Side-chain changes in a minibinder against D-aminoacyl-tRNA deacylase

The starting design is a helical minibinder of 76 residues that rests mainly against one helix of its target, D-aminoacyl-tRNA deacylase from Hypsibioidea. All structures and binding effects described here are computational predictions, with no experimental measurement behind them.

Target sequence: MRAVIQRVVRASVRKKDAQEEVSSIQHGLLIFIGVHRDDKVPVDVDWMVKKILNLRLYDDKAGGRWKHSVKEMNYEILCISQFTLYANTMKGSKPDFHHSMLGPESFPVYELLIERLGASYDASKIQRGFFGEHMLIDSEMDGPVTITIDSPMRNPASQNGSSSIIE

Starting design: QKSASDWITEGEFYEIAFKVLEANGLKEKFDREYFKKFYEELEEYLKKNGLFENGKIKLDKKEAKELAEEVIKKHQ

A model of the two together, with the target as the first chain:
Amino acid sequence: MRAVIQRVVRASVRKKDAQEEVSSIQHGLLIFIGVHRDDKVPVDVDWMVKKILNLRLYDDKAGGRWKHSVKEMNYEILCISQFTLYANTMKGSKPDFHHSMLGPESFPVYELLIERLGASYDASKIQRGFFGEHMLIDSEMDGPVTITIDSPMRNPASQNGSSSIIE
Amino acid sequence: QKSASDWITEGEFYEIAFKVLEANGLKEKFDREYFKKFYEELEEYLKKNGLFENGKIKLDKKEAKELAEEVIKKHQ
């Protein structure tokens, strides 16, 4: 599971063709979530929830940097499904998305992530995008601060050398 | 009889299908293979009846909910 985390003073999302429904936050994190086809439920979800809520991306009042998490600040989270985060661009000009978990498989994983963010923090602080829709997003970046994270359980190659094979 | 403006998107249908599973107390709703199989049956029905067109489903939200509920009964 991959996240691109952006610190914002505000962000909003709406459907391109139905702009009356708006999901928005003020101060907090705008997060794009990509689900890998090999992600494990609930393990990769729970790891990502813990990481998102505990990353220290905010300064303290004395100017000390990287002191507080979004949860400690009592700030909001806008979480948006983005399968293109696993784009493979190594060949030609057309991106390849064969590593991404798509459509009906990824939806329950995304829903579980949203549910567990709310349960581990505050459901009223967690906003979501419109899954599978063409979205228009407005944001005012704070910093900027942009962090990319990957859950550790997605790496098949690392399993070859560190596999706990039990005889 | 319904106008195309009432037709749902695929994204809306994922949400409707998931909420129907949730309302029926199905613990497997977060199981990706279970949800995938459930949704694929809904999609097969749509294609068989000519109700699917370029990311639009020729059902309103009420009709889509009723379809999802009918498919659940076949698996219970």
């Amino acid at each position: 599971m991959r996240a691109v985390i952006q610190r914002v003073v505000r962000a909003s999302v709406r459907k391109k063709d139905a702009q009356e429904e708006v999901s928005s936050i003020q101060h907090g994190l705008l997060i794009f979530i990509g689900v890998h086809r090999d992600d494990k439920v609930p393990v990769d979800v729970d790891w990502m929830v813990k990481k998102i809520l505990n990353l220290r991306l905010y300064d303290d009042k004395a100017g000390g940097r990287w002191k507080h998490s979004v949860k400690e600040m009592n700030y909001e989270i806008l979480c948006i499904s983005q399968f293109t985060l696993y784009a493979n661009t190594m060949k030609g000009s057309k991106p390849d998305f064969h590593h991404s978990m798509l459509g009906p498989e990824s939806f329950p994983v995304y829903e579980l992530l949203i549910e567990r963010l709310g349960a581990s923090y505050d459901a009223s602080k967690i906003q979501r995008g419109f899954f599978g829709e063409h979205m228009l997003i407005d944001s005012e970046m704070d910093g900027p601060v942009t962090i990319t994270i990957d859950s550790p359980m997605r790496n098949p190659a690392s399993q070859n050398g560190s596999s706990s094979i039990i005889e | 009889q319904k106008s195309a403006s009432d037709w749902i998107t695929e994204g809306e249908f994922y949400e409707i299908a998931f909420k129907v599973l949730e309302a029926n107390g199905l613990k497997e709703k977060f199981d990706r293979e279970y949800f995938k199989k459930f949704y694929e049956e809904l999609e097969e029905y749509l294609k068989k009846n000519g109700l699917f067109e370029n990311g639009k489903i020729k059902l309103d939200k009420k009709e889509a909910k009723e379809l999802a509920e009918e498919v659940i009964k076949k698996h219970q």

The binder's Tyr14, Phe18, Phe30, Phe35 and Tyr39 cover a largely nonpolar stretch of the target around Pro104, Phe107, Pro108 and Leu112. Binder residues Arg32 and Lys36 form salt bridges with target Glu105, while Thr9 hydrogen-bonds to target Glu133 and Glu12 pairs with target Lys15. Each variant is made from, and compared with, the incumbent, the best design so far. All mutations are in the binder.

Phe30Tyr + Glu33Lys is predicted to bind better and becomes the incumbent. In the loop before the second helix, Tyr30 keeps the old ring's contacts with target Glu111, Leu112 and Glu115, adding a hydroxyl that may suit this partly polar patch. Glu33 lay near target Glu105, whereas Lys33 has no lasting contact. Relief of charge repulsion is a plausible benefit, though the two effects cannot be separated.

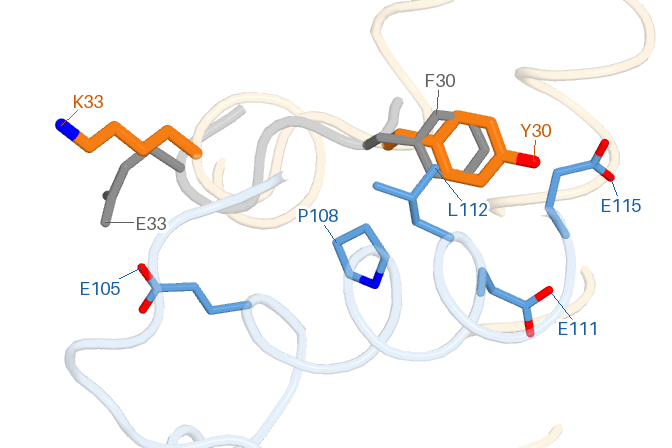
Phe30Tyr + Glu33Lys near target Glu105, Glu111, Leu112 and Glu115, with old side chains gray, new ones orange and target residues blue. Each close-up shows one of several predicted models, with close polar atoms joined by dashes; a bond that most other predictions lack is treated as absent in the text.

With Lys29Gln + Phe35Tyr, predicted binding is far weaker. Loop residue 29 only grazes target Pro108 in either form. In the second helix, Tyr35 retains target Pro104 and Pro108 but loses Phe107, suggesting that a hydroxyl fits this nonpolar site poorly.

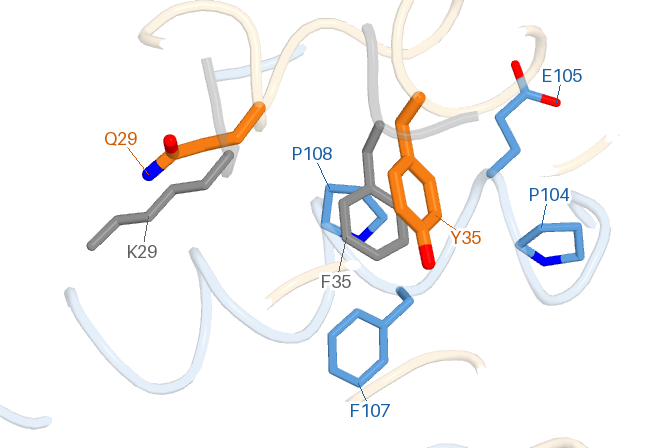
Phe35Tyr + Lys29Gln with target Pro104, Phe107 and Pro108.

Phe18Tyr + Arg32Glu is predicted to be very harmful, and no reliable binding pose emerges. In the incumbent, Phe18 of the first helix lies against target Phe107 and Glu111, while Arg32 of the second bonds to the target's Asp39 backbone and Glu105. Glutamate could repel both acidic residues, although the added hydroxyl at 18 may also contribute.

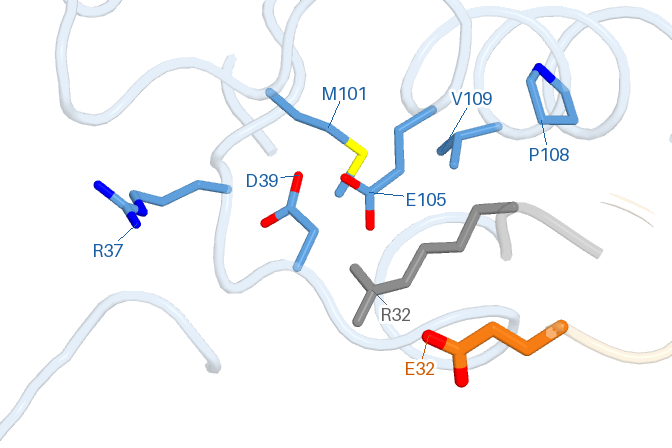
Arg32Glu, laid onto the earlier design's pose, near target Asp39, Met101 and Glu105.

Tyr14Phe + Tyr30Lys is predicted to bind far worse, again without a dependable pose. The first mutation takes the hydroxyl from a first-helix ring touching target Gly103, Pro104, Phe107 and Phe131. The second replaces the ring over target Leu112 with a flexible, charged chain. Either loss could loosen the interface.

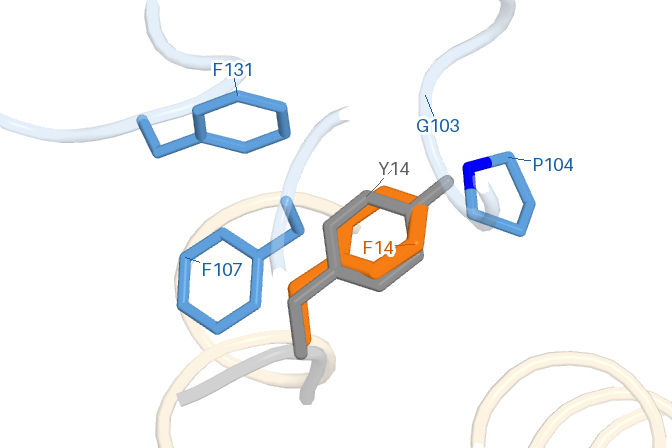
Tyr14Phe with target Gly103, Pro104, Phe107 and Phe131.

For Lys33Glu + His75Asn, predicted binding is weaker. Neither position 33 nor position 75, in the third helix, holds a steady contact before or after. Restoring negative charge near an acidic surface may be the cost, but the contacts do not establish this.

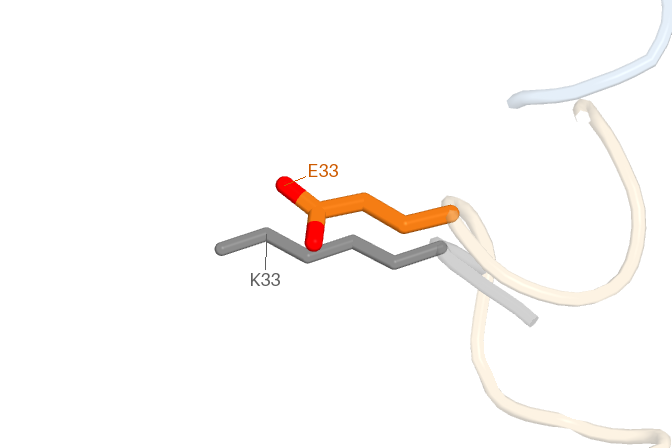
Lys33Glu, with no target residue close enough to be drawn.

Arg32Glu + Lys36Met is predicted to be severely harmful, leaving the binder's placement uncertain. Both original second-helix side chains meet target Glu105, and Lys36 also leans on Pro104. Exchanging two positive charges for a negative and a neutral one probably makes this face a poor match for the glutamate.

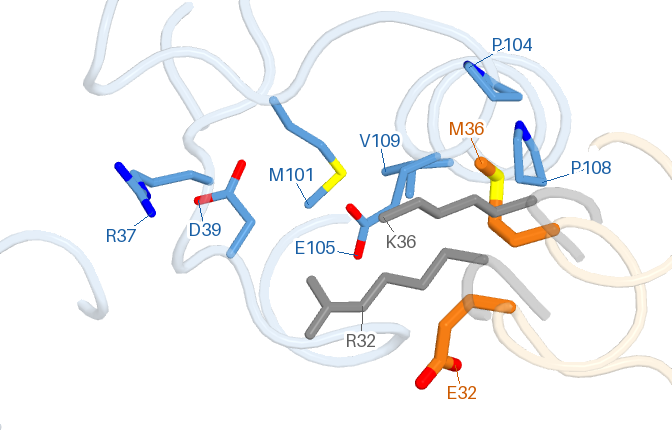
Arg32Glu + Lys36Met, laid onto the earlier design's pose, near target Asp39, Pro104 and Glu105.

Arg32Lys + Tyr39His is predicted to bind much worse. Lys32 preserves the hydrogen bond to the target's Asp39 backbone and the contacts with Met101 and Glu105, but forms no salt bridge. Farther along the second helix, His39 still touches target Pro104, with a smaller, more polar ring that may cover it less well. Which change matters more is unresolved.

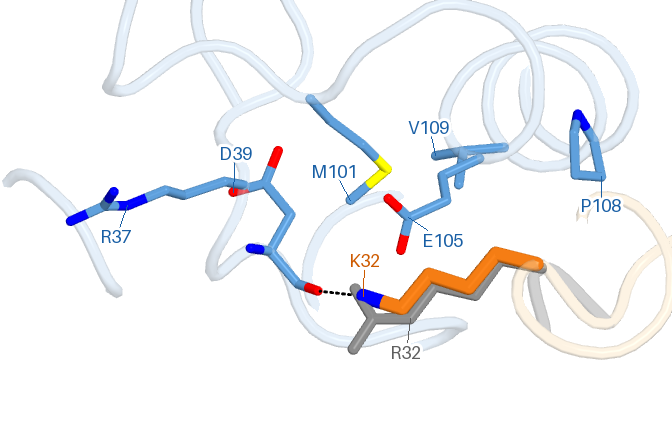
Arg32Lys near target Asp39, Met101 and Glu105.

Predicted binding is far weaker for Phe35His + Tyr39Leu, which finds no convincing pose. Both original rings rest on target Pro104, with Phe35 also reaching Phe107 and Pro108. Aromatic faces stack well against proline, and a polar imidazole and a branched leucine are probably poor substitutes.

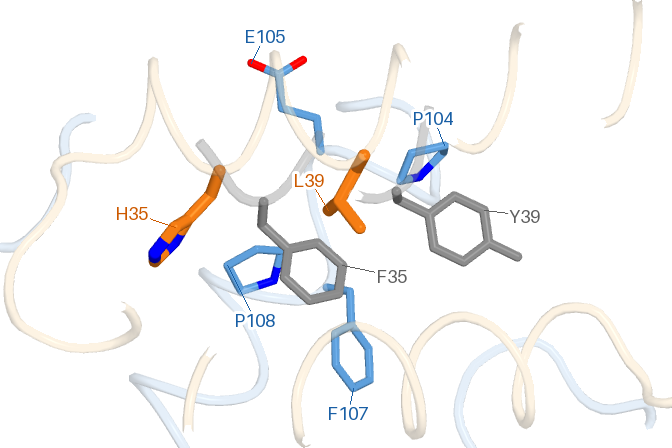
Phe35His + Tyr39Leu with target Pro104, Phe107 and Pro108.

Phe35Trp + Lys62Glu is predicted to be strongly harmful. Trp35 keeps phenylalanine's partners and adds a hydrogen bond to the target's Pro104 backbone. However, binder Arg32 no longer nestles against target Glu105, nor binder Lys36 against Pro104, so the larger ring may displace its neighbors. Position 62, in the third helix, stays out of steady contact.

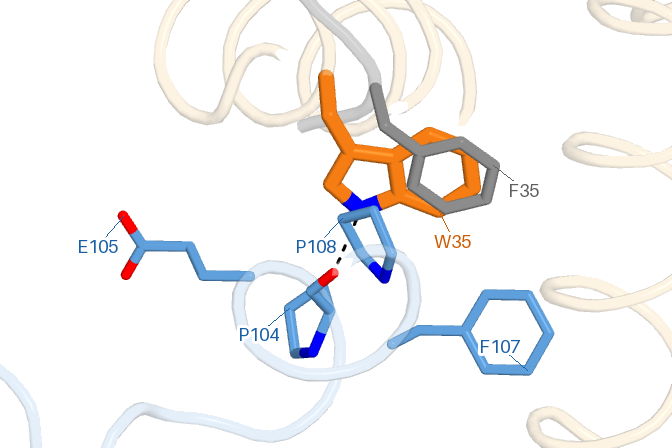
Phe35Trp with target Pro104, Glu105, Phe107 and Pro108.

With Thr9Ser + Arg32Pro, predicted binding is stronger, and this variant becomes the incumbent, retaining Tyr30 and Lys33. In its loop, Ser9 keeps the hydrogen bond to target Glu133 with less surrounding contact. Pro32 gives up arginine's salt bridge and backbone bond, and settles against target Val41, Glu105 and Val109. Positive charge is thus dispensable here. Proline suits the start of a helix and offers the valines a nonpolar surface, which may explain the gain, although Ser9 could share in it.

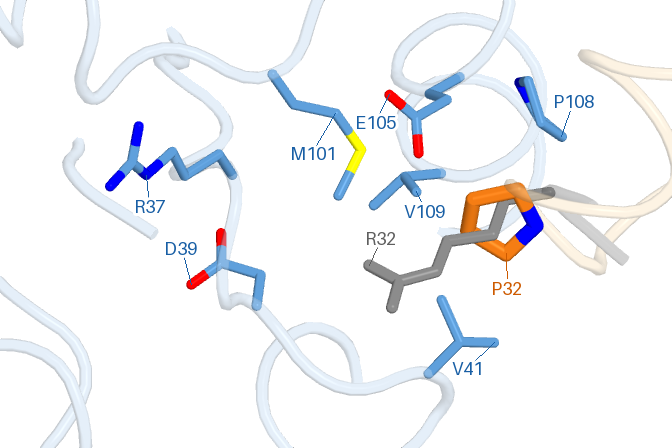
Arg32Pro with target Val41, Glu105 and Val109.

Lys29Leu + Lys56Ile is predicted to bind worse. Leu29, like the lysine, merely brushes target Pro108, and loop position 56 has no stable contact either way. The new hydrophobic side chains find little to cover, and the contacts do not explain the decline.

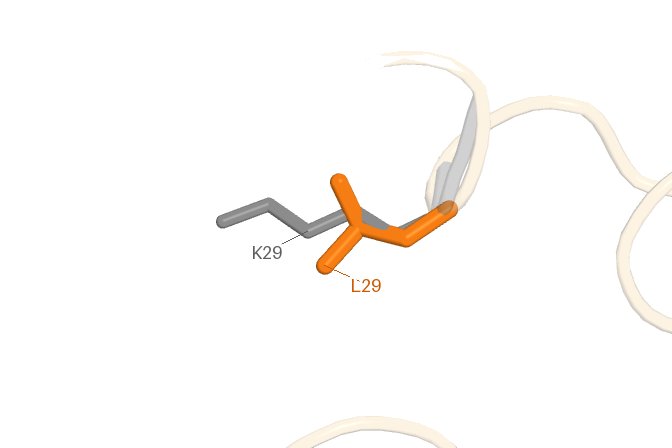
Lys29Leu, with no target residue close enough to be drawn.

Asp31Asn + Phe35Ser is predicted to be very harmful and yields no trustworthy pose. Asp31, just ahead of the second helix, only skims target Pro108. Serine at 35 is the likelier cause, being too small and polar to fill the space among target Pro104, Phe107 and Pro108.

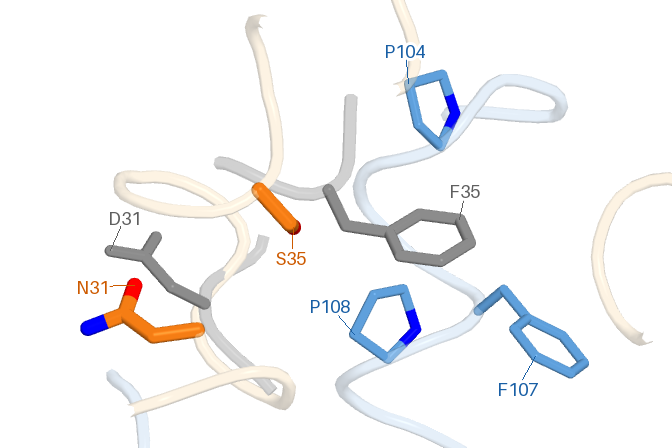
Phe35Ser + Asp31Asn with target Pro104, Phe107 and Pro108.

For Phe35Ser + Lys36Arg, predicted binding is also far weaker, with the pose unresolved. Arginine preserves the charge with which Lys36 pairs with target Glu105, so suspicion again falls on the missing ring at 35, though neither mutation is tested alone.

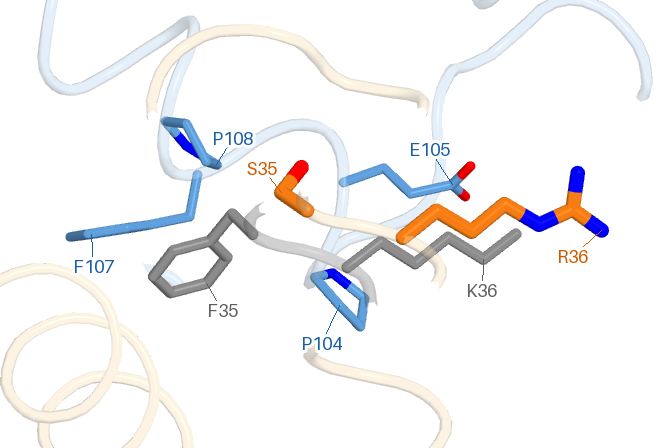
Phe35Ser + Lys36Arg with target Pro104, Glu105, Phe107 and Pro108.

Lys29Leu + Glu44Lys is predicted to bind far worse and cannot be placed reliably. Lys29 scarcely meets target Pro108, and Glu44, in the second helix, has no persistent contact. The interface offers no explanation, though an effect on the binder's own fold is conceivable.

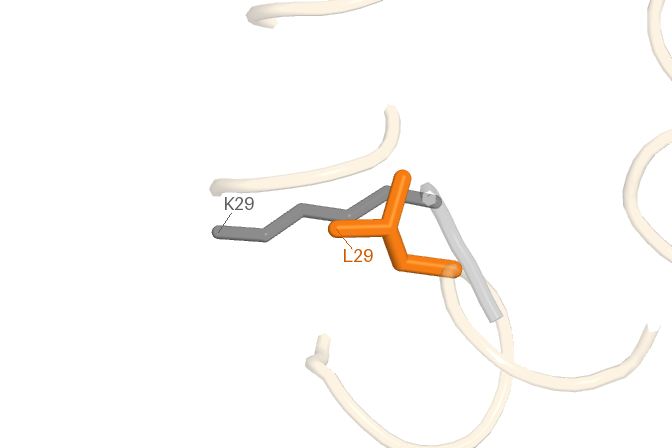
Lys29Leu, laid onto the earlier design's pose, with no target residue close enough to be drawn.

Phe18Arg + Tyr30His is predicted to be highly harmful. Both positions keep their partners and gain polar bonds: Arg18 forms salt bridges with target Glu111 and Glu115, and His30 hydrogen-bonds to target Glu115 and the Pro108 backbone. Binder Glu15, meanwhile, comes near the like-charged target Glu111. The new bonds apparently cannot repay poorer nonpolar coverage of target Phe107 and Leu112.

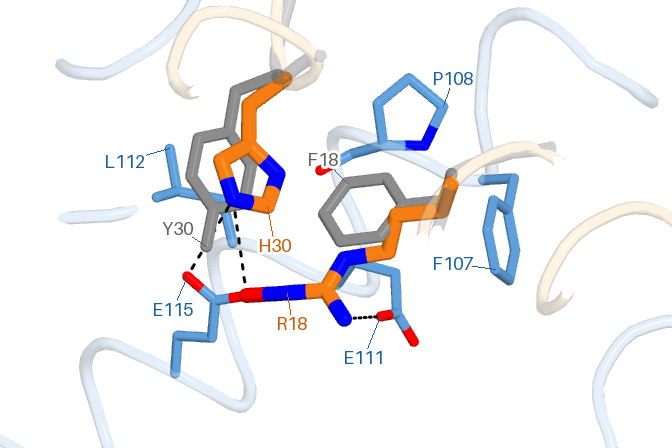
Tyr30His + Phe18Arg with target Phe107, Glu111, Leu112 and Glu115.

The best design overall carries Thr9Ser + Phe30Tyr + Arg32Pro + Glu33Lys. It is predicted to bind far better than the starting design, with a confidently modelled interface.

Final design: QKSASDWISEGEFYEIAFKVLEANGLKEKYDPKYFKKFYEELEEYLKKNGLFENGKIKLDKKEAKELAEEVIKKHQ

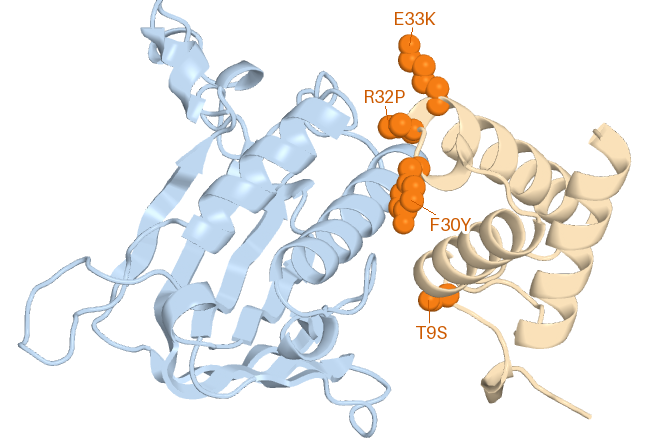
The final complex, with the target pale blue, the binder pale orange and side chains that differ from the start as orange spheres.

Against this target, the predictions favor aromatic coverage of the exposed helix: binder Tyr14 over target Gly103, Pro104, Phe107 and Phe131, Phe18 against Phe107 and Glu111, Tyr30 against Glu111 and Leu112, and Tyr39 on Pro104. Binder position 35 appears especially selective for phenylalanine, since every variant with a smaller, larger or more polar residue there is predicted to bind far worse. Around this core, they favor a compact Pro32 against target Val41 and Val109, a positive Lys36 beside target Glu105, a hydroxyl at 9 for target Glu133, and Glu12 opposite target Lys15. They disfavor acidic residues at binder positions 32 and 33, replacement of Lys29, and trading nonpolar ring contact for extra polar bonds. Because the mutations come in pairs, each single-position preference remains an inference.